# A helical minibinder against a dephospho-CoA kinase

We began with a helical minibinder of 94 residues, resting against the GTP-dependent dephospho-CoA kinase of Thermosphaera aggregans. Every structure and binding outcome here was computed, and none was measured.

The target: MASAGRSIPCLKPPDHLRKALSLPQGKLYVSDKQAITGLSCDAAVGDVVSRNHYARIRVVDYKTKRNIPTGKGPAGSRVFRVVNPPGCVSLNSFTIGFLKGEHVVEVIGEEDLLVFPLALPSTGVSSIIYGQPNVGVVELDARGIRILKLLKTFKPVNGFI

The starting binder: MSALEELLKLLDENGFDAKKLKSILKEVVKSVSKEANISEEKIEKSLKNYFKFSLSGEFTPEKIVEEFQKAFDSSSLGFKLFKSFLDVMEKYDF

The two are predicted to dock like this:
Amino acid sequence: MASAGRSIPCLKPPDHLRKALSLPQGKLYVSDKQAITGLSCDAAVGDVVSRNHYARIRVVDYKTKRNIPTGKGPAGSRVFRVVNPPGCVSLNSFTIGFLKGEHVVEVIGEEDLLVFPLALPSTGVSSIIYGQPNVGVVELDARGIRILKLLKTFKPVNGFI
Amino acid sequence: MSALEELLKLLDENGFDAKKLKSILKEVVKSVSKEANISEEKIEKSLKNYFKFSLSGEFTPEKIVEEFQKAFDSSSLGFKLFKSFLDVMEKYDF
């Protein structure tokens, strides 16, 4: 019973923040294909943006990695796998906040909230791109975010896979 | 070699900032040990297991999930670790 009885400690964002995240949280580039010529970043979150752009850290869905070619990255990028239940940042996935090298992060679960641990200053990540469904690509400047203060407003919950 | 030293070596080999993490993890382990009345060694072993399976490329997703849940089966310990990480990281100027 892989999903029904399994839980791990997570942080769930407050409802108002989740609602705000449905809007672009940075510079918006309109692109039906989520591919912006010449755009690169320190980190990319999502399969399509990771495939179409260069990033030091690329966060992708584990299932997509197994079934179709994903991402363009430097040869020899390390693979790091995390478990992240829907709607939260798990203790497991929080660890990407301590990565320094070039990595492909394969997510078992949902990857979109991993923008939060990527914004930790310990990563050295300044620019994060992610896909805005049906619109394009958002480029977030992590340097202006007081991410530790923000994360401390999250609610501890058991996340289910 | 202590479980924490083994963990830091593993993290260094896998592209983490082990030097910065050493300072953070030592303080987290001490804080959580005091608050939970659990030995530092037990907490260090839990942290080691936590990272060991996330850094393995050889296990199936189902196995990775299973092993992470075993390492943090106590929700109370996992939440204390999360809180302590956030509190301790605020002290460090990155």
């Amino acid at each position: 019973m892989a999903s029904a009885g399994r839980s791990i400690p997570c942080l769930k964002p407050p409802d108002h923040l989740r609602k705000a995240l449905s809007l672009p949280q940075g510079k918006l580039y309109v692109s039906d294909k989520q591919a912006i010529t010449g755009l690169s970043c320190d980190a990319a979150v999502g399969d399509v943006v990771s495939r179409n752009h260069y990033a030091r850290i690329r966060v992708v869905d584990y299932k997509t990695k197994r079934n179709i070619p994903t991402g363009k990255g430097p040869a020899g990028s390390r693979v790091f796998r995390v478990v992240n239940p829907p709607g939260c940042v798990s203790l497991n996935s929080f660890t990407i906040g301590f990565l320094k090298g070039e990595h492909v992060v394969e997510v078992i679960g949902e990857e979109d909230l991993l923008v939060f641990p990527l914004a930790l200053p310990s990563t050295g990540v300044s620019s994060i791109i992610y896909g805005q469904p049906n619109v394009g690509v958002v480029e977030l400047d992590a340097r202006g975010i007081r991410i530790l203060k923000l994360l401390k407003t999250f609610k501890p919950v058991n996340g289910f896979i | 070699m202590s479980a924490l030293e083994e963990l830091l070596k593993l993290l260094d080999e896998n592209g983490f900032d082990a030097k910065k993490l050493k300072s953070i993890l030592k303080e987290v382990v001490k804080s959580v040990s005091k608050e939970a009345n659990i030995s530092e060694e037990k907490i260090e072993k839990s942290l080691k297991n936590y990272f060991k399976f996330s850094l393995s490329g050889e296990f199936t997703p189902e196995k990775i999930v299973e092993e992470f849940q075993k390492a943090f089966d106590s929700s109370s310990l996992g939440f204390k670790l999360f809180k302590s990480f956030l509190d301790v990281m605020e002290k460090y100027d990155f």

The binder's fifth helix laid F79, F82, F85, L86 and M89 along a nonpolar stretch of the target that included P9, L91, F94, F98 and L148. Its fourth helix reached the target's R6 and V83, and its third met F80, N92 and T95. The loop after its first helix made backbone hydrogen bonds with the target's F98 and K100. Each trial was built on, and compared with, the best design so far, which I call the parent sequence.

## The third and fourth helices

Trial 1 combined Y50N and V65I. Should both swaps be made, the prediction ran, recognition of the target would deteriorate sharply. In the parent sequence, Y50 lay against the target's N92, and V65 sat among its R6, V83 and I161. The variant could not be placed reliably, so there were no new contacts to read. Losing the aromatic ring may have loosened the third helix, or isoleucine may have crowded the fourth, but the two effects could not be separated. Neither swap was kept.

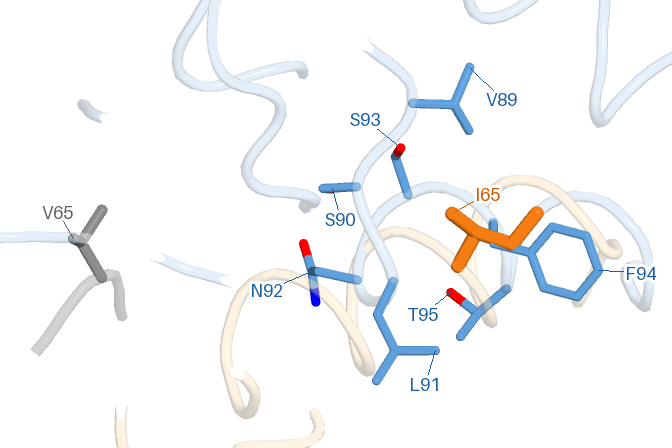
V65I, with the variant laid onto the parent's pose, showing the old side chain in gray, the new in orange and target residues V89 to T95 in blue. Only one of the repeated predictions is pictured each time, with dashes for its possible hydrogen bonds; some don't hold up in repeat predictions, and the text doesn't count them.

Trial 2, E66T, was classed as neutral for predicted affinity. The glutamate had only grazed the target's R6, whereas threonine formed a hydrogen bond to it. That bond came at the price of a negative charge near an arginine, so the exchange may have been even. The parent sequence stood.

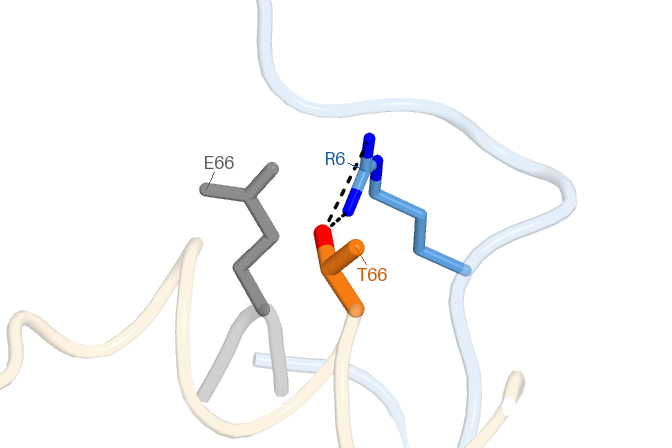
E66T beside the target's R6.

Given L55A in trial 3, the model expected essentially unaltered binding. Leucine had rested on the ring of the target's F80, which the short alanine could hardly reach. I would infer that this contact contributed little. The swap was not carried forward.

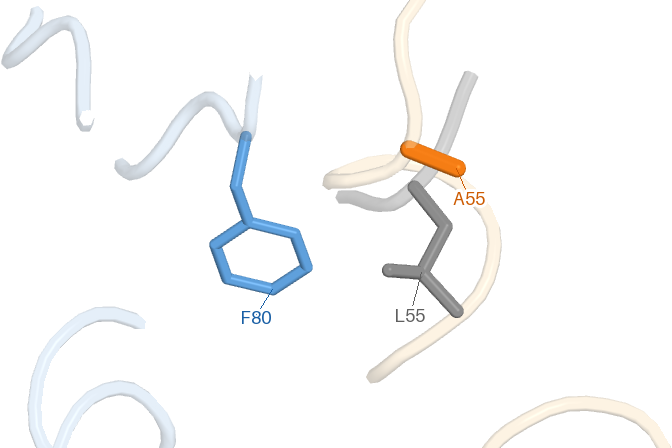
L55A beside the target's F80.

Trial 4, L55M, appeared inconsequential for predicted binding. Methionine, nonpolar and flexible, lay on the target's F80 as leucine had. Position 55 thus accepted both a shorter and a longer side chain without a clear preference, and leucine stayed.

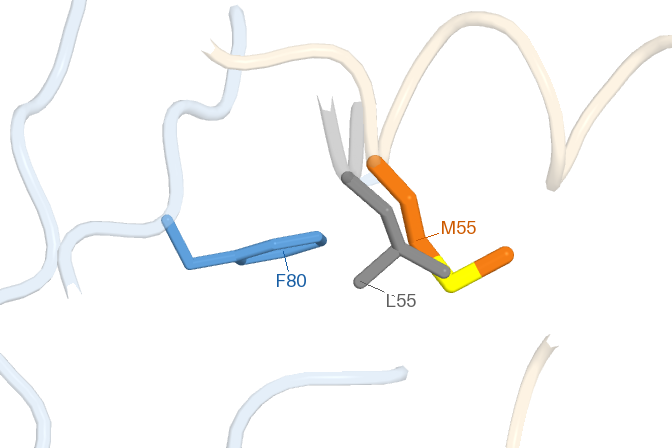
L55M with the target's F80.

In trial 5, E62D probably left the binder holding on about as tightly, according to the model. The glutamate had only brushed the target's R6, while aspartate made a salt bridge with it. Surface salt bridges compete with water, which may be why this one brought no clear gain. E62 was retained.

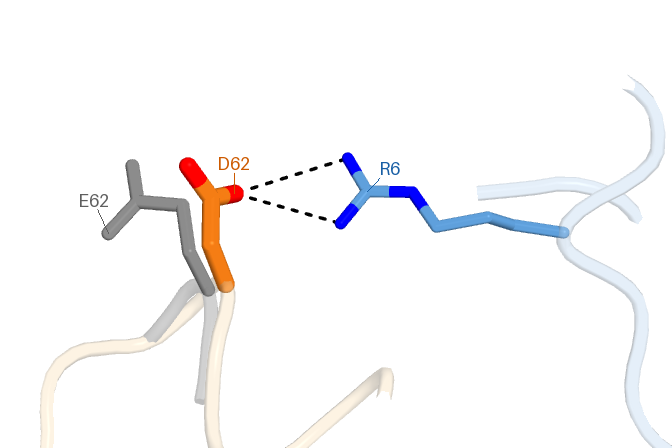
E62D next to the target's R6.

## The fifth helix and contacts around it

Trial 6 was M89L. With that swap made, recognition was predicted to continue much as before. Methionine had touched the target's F94, F98, L120 and L148, and leucine kept only L148. Along the helix, the binder's F79 picked up the target's C10, L11 and L91 but left V157, while the binder's F82 lost C10 and S90. The helix seemed to redistribute its packing at little cost, and the parent sequence was unchanged.

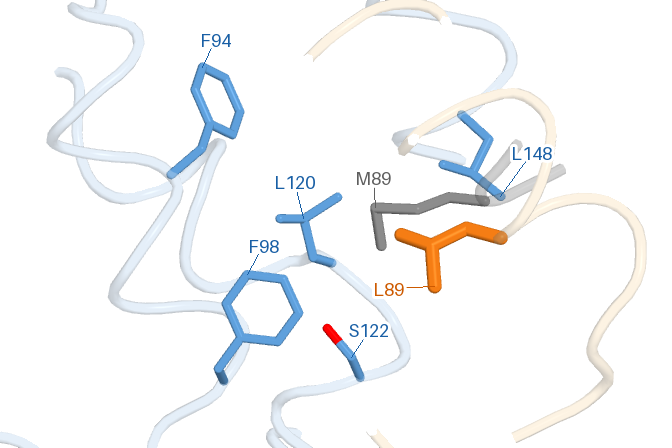
M89L among the target's F94, F98, L120, S122 and L148.

Trial 7, F79I, fell into the neutral class for computed affinity. The ring had spanned the target's P9, P156 and V157, whereas isoleucine met only P9. A smaller nonpolar group on that proline was apparently enough, though it offered no advantage, so F79 remained.

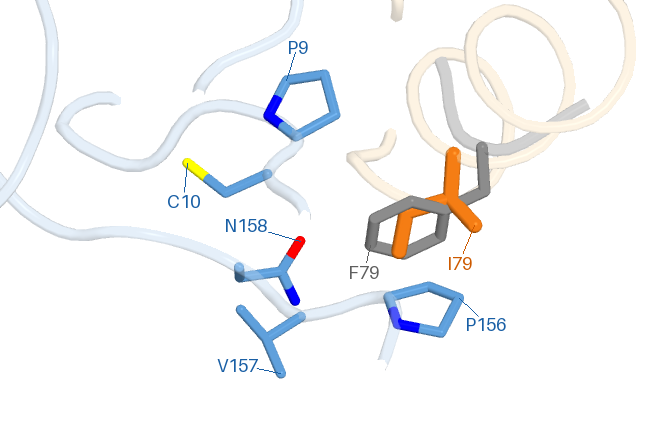
F79I near the target's P9, C10 and P156 to N158.

Given D17E and D87S together in trial 8, the model expected about the same binding. Residue 17 kept its hydrogen bond with the target's F98, a link between backbones that did not involve the side chain. Serine 87 gave up the salt bridge to the target's K152, perhaps affordably because the binder's E90 also paired with that lysine. Elsewhere, the binder's F51 gained the target's F80, while the binder's F82 and F85 shed some packing. Neither swap was adopted.

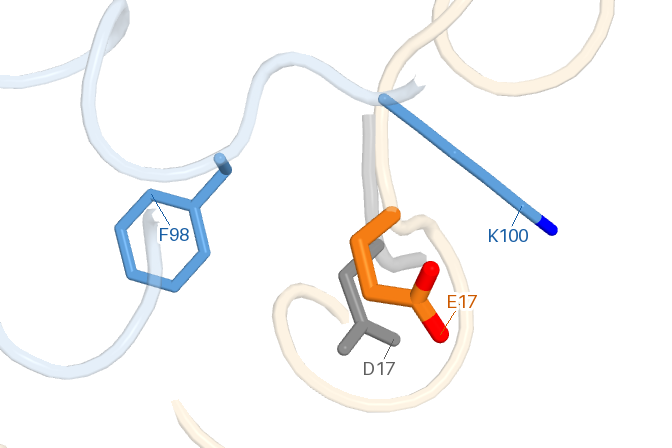
D17E beside the target's F98 and K100.

Trial 9 paired F72S with M89I, which together appeared to matter little for modelled binding. F72 had leaned on the target's L91, and serine touched P9 instead. Isoleucine 89, like leucine before it, kept only the target's L148, and the binder's F79 and F82 again changed their contacts. A new hydrogen bond from the backbone of the binder's S56 to the target's R81 may have offset some lost packing. The parent sequence stayed as it was.

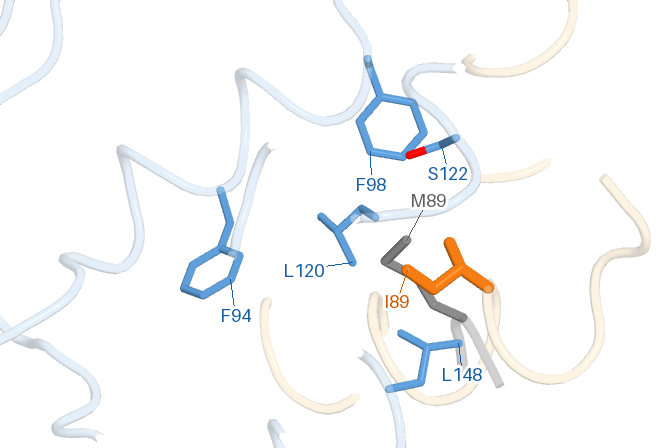
M89I among the target's F94, F98, L120, S122 and L148.

In trial 10, E13D and F68L probably left the predicted grip about as tight. Residue 13 still bonded through its backbone to the target's R78. Leucine 68 preserved the phenylalanine's contact with the target's N92 and added V83, suggesting that this spot did not require a ring. Both swaps were set aside.

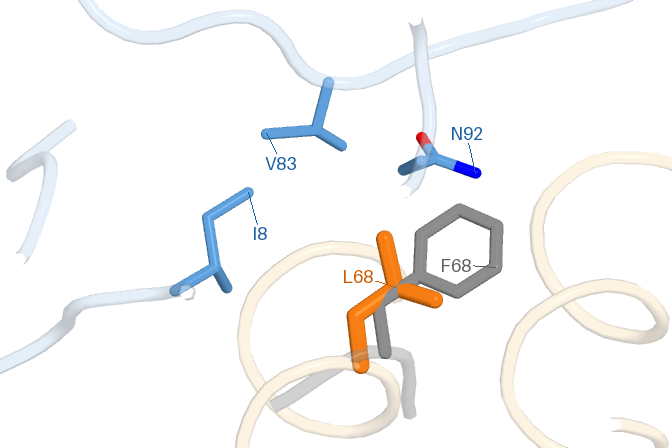
F68L near the target's I8, V83 and N92.

## The target's N-terminal strand and the binder's tail

Trial 11 made S75N and F94T, the latter at the binder's last residue. Should both be made, the model indicated, recognition would improve. Serine 75 had hydrogen-bonded to the target's N158. Asparagine kept that partner, bonded to S7 as well, and settled against I8 and P9. Its amide reaches farther than a hydroxyl and offers separate donor and acceptor groups, which plausibly suited it to bridging these two segments of the target.

At the tail, the binder's F94 had rested on the target's P121 and S122, while threonine made no lasting contact. The binder's Y92 and D93 now met the target's S122 and L148 respectively, and the binder's F85 replaced M89 against the target's L120. Neither swap was tried alone, so the credit belonged to the pair, and both entered the parent sequence.

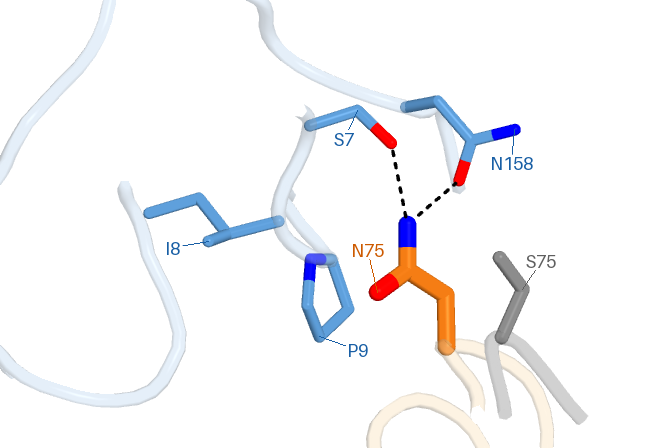
S75N with the target's S7, I8, P9 and N158.

Trial 12, F82M, was classed as enhancing predicted affinity. In the updated parent sequence, the ring sat against the target's P9, C10, L11, S90, L91 and F94, and methionine retained all but S90. The binder's L86 gained the target's L148 and K152, its V65 traded I161 for S7, and its L81 left L91. My reading is that a flexible chain fitted this largely nonpolar hollow more easily than a rigid ring, letting the helix settle. F82M was carried forward.

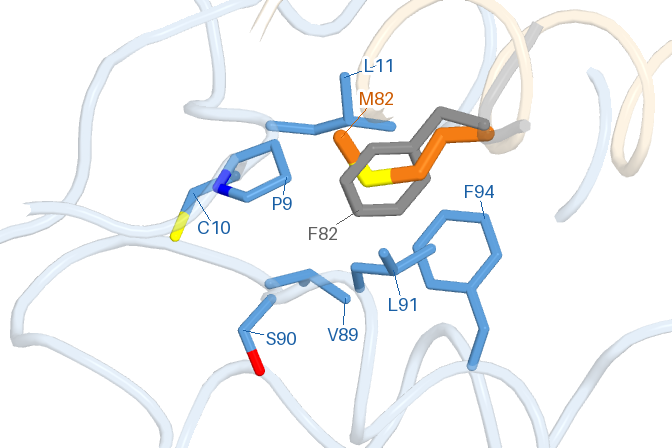
F82M among the target's P9 to L11, V89 to L91 and F94.

## Around the target's F98, F80 and S122

Given D17E and I24F in trial 13, the model expected greatly diminished binding. The direct contacts did not explain this: glutamate 17 kept its backbone bond and added a salt bridge to the target's K100, and residue 24 still lay on the target's F98. Nearby, however, the binder's F16 lost the target's T95, and its K20 lost both F98 and a hydrogen bond to the backbone of S122, although its F51 and P61 gained packing.

D17E had been tolerated in trial 8, so I suspect that the bulkier ring at 24 disturbed its neighbours. That remained an inference, because the earlier trial had a different parent sequence and companion swap. Both swaps were dropped.

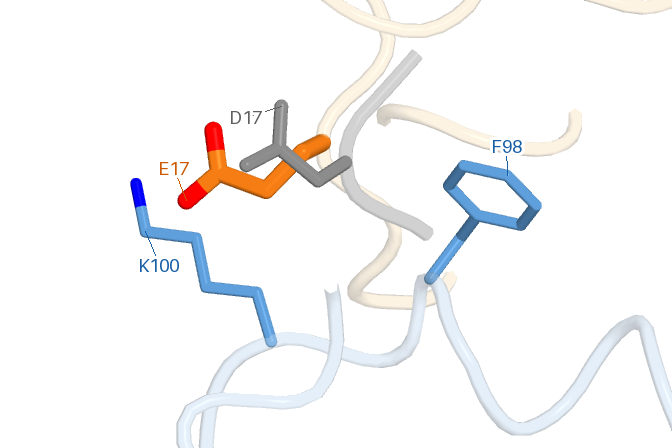
D17E with the target's F98 and K100.

Trial 14, S54Q, appeared beneficial to predicted binding. Serine had scarcely reached the target's F80 and R81. Glutamine lay along F80 and hydrogen-bonded to the backbones of R81 and N92, as well as to the side chain of N92. Its length presumably carried the amide across a gap to polar groups that serine had left unused. This swap was made alone, so the gain could be assigned to it, and it joined the parent sequence.

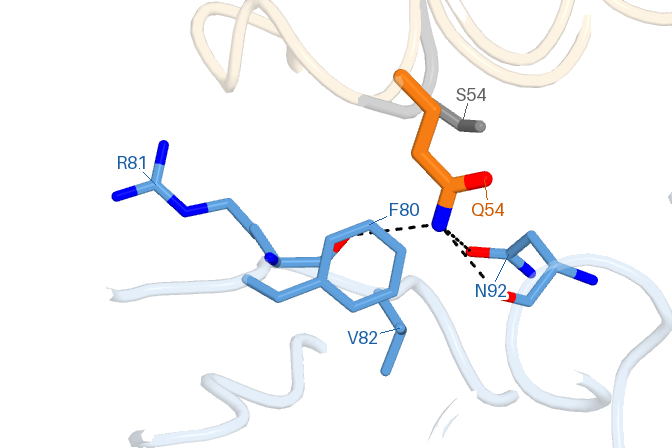
S54Q beside the target's F80, R81, V82 and N92.

In trial 15, L21F and D93F probably left binding about as tight, by the model's estimate. Residue 21 stayed on the target's F98, while residue 93 kept the target's P121 and exchanged L148 for S122. The binder's K20, I64 and F68 gained packing, but its E90 and Y92 lost some, and its Q54 lost the bond to the backbone of the target's N92. The gains and losses may have cancelled, and neither swap was kept.

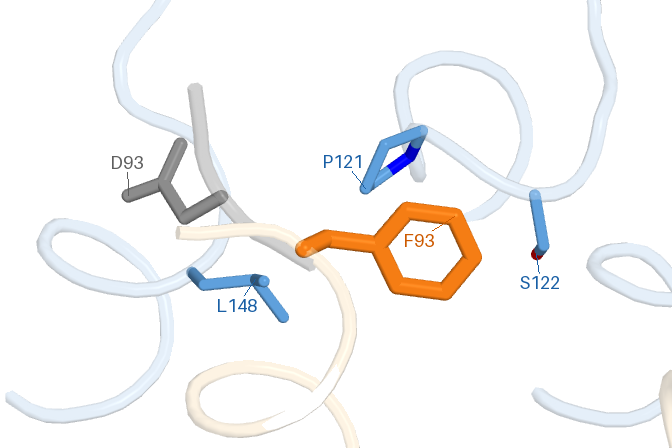
D93F near the target's P121, S122 and L148.

## The interface as a whole

The best design overall came from trial 14 and carried S54Q, S75N, F82M and F94T. Its predicted binding was far better than that of the starting design, and its interface was modelled with confidence.

The final binder: MSALEELLKLLDENGFDAKKLKSILKEVVKSVSKEANISEEKIEKSLKNYFKFQLSGEFTPEKIVEEFQKAFDSNSLGFKLMKSFLDVMEKYDT

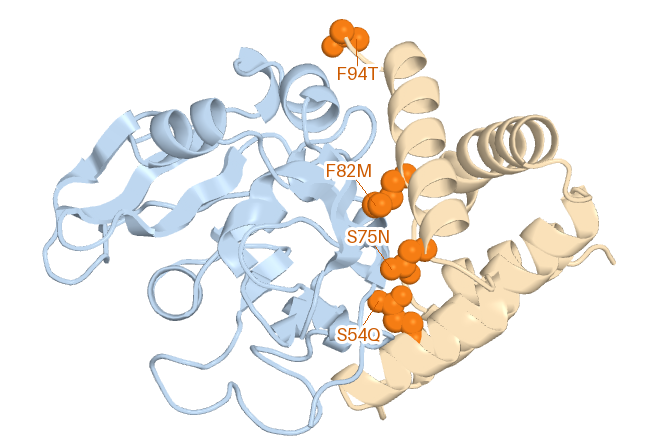
The whole final complex, with the target in pale blue, the binder in pale orange and the side chains changed by S54Q, S75N, F82M and F94T as orange spheres.

So what did this target want from a binder? The predictions favored a nonpolar face on the fifth helix, with positions 79, 82, 85, 86 and 89 covering the target from P9 across F94 to L148. Flexible methionine was preferred to phenylalanine at 82, while 79 and 89 tolerated branched aliphatic side chains. The binder's F16, L21 and I24 covered the target's F98, alongside backbone hydrogen bonds from the binder's G15 and D17.

Around that packing, the predictions favored amides long enough to link separate segments of the target: glutamine at 54 for the target's R81 and N92, and asparagine at 75, together with threonine at the binder's tail, for S7 and N158. New polar contacts to the target's R6 brought no clear gain, and the size of binder residue 55 mattered little. The changes to avoid, on these predictions, were Y50N with V65I and D17E with I24F, which argued for keeping tyrosine at 50 and for caution about adding bulk at 24 or 65.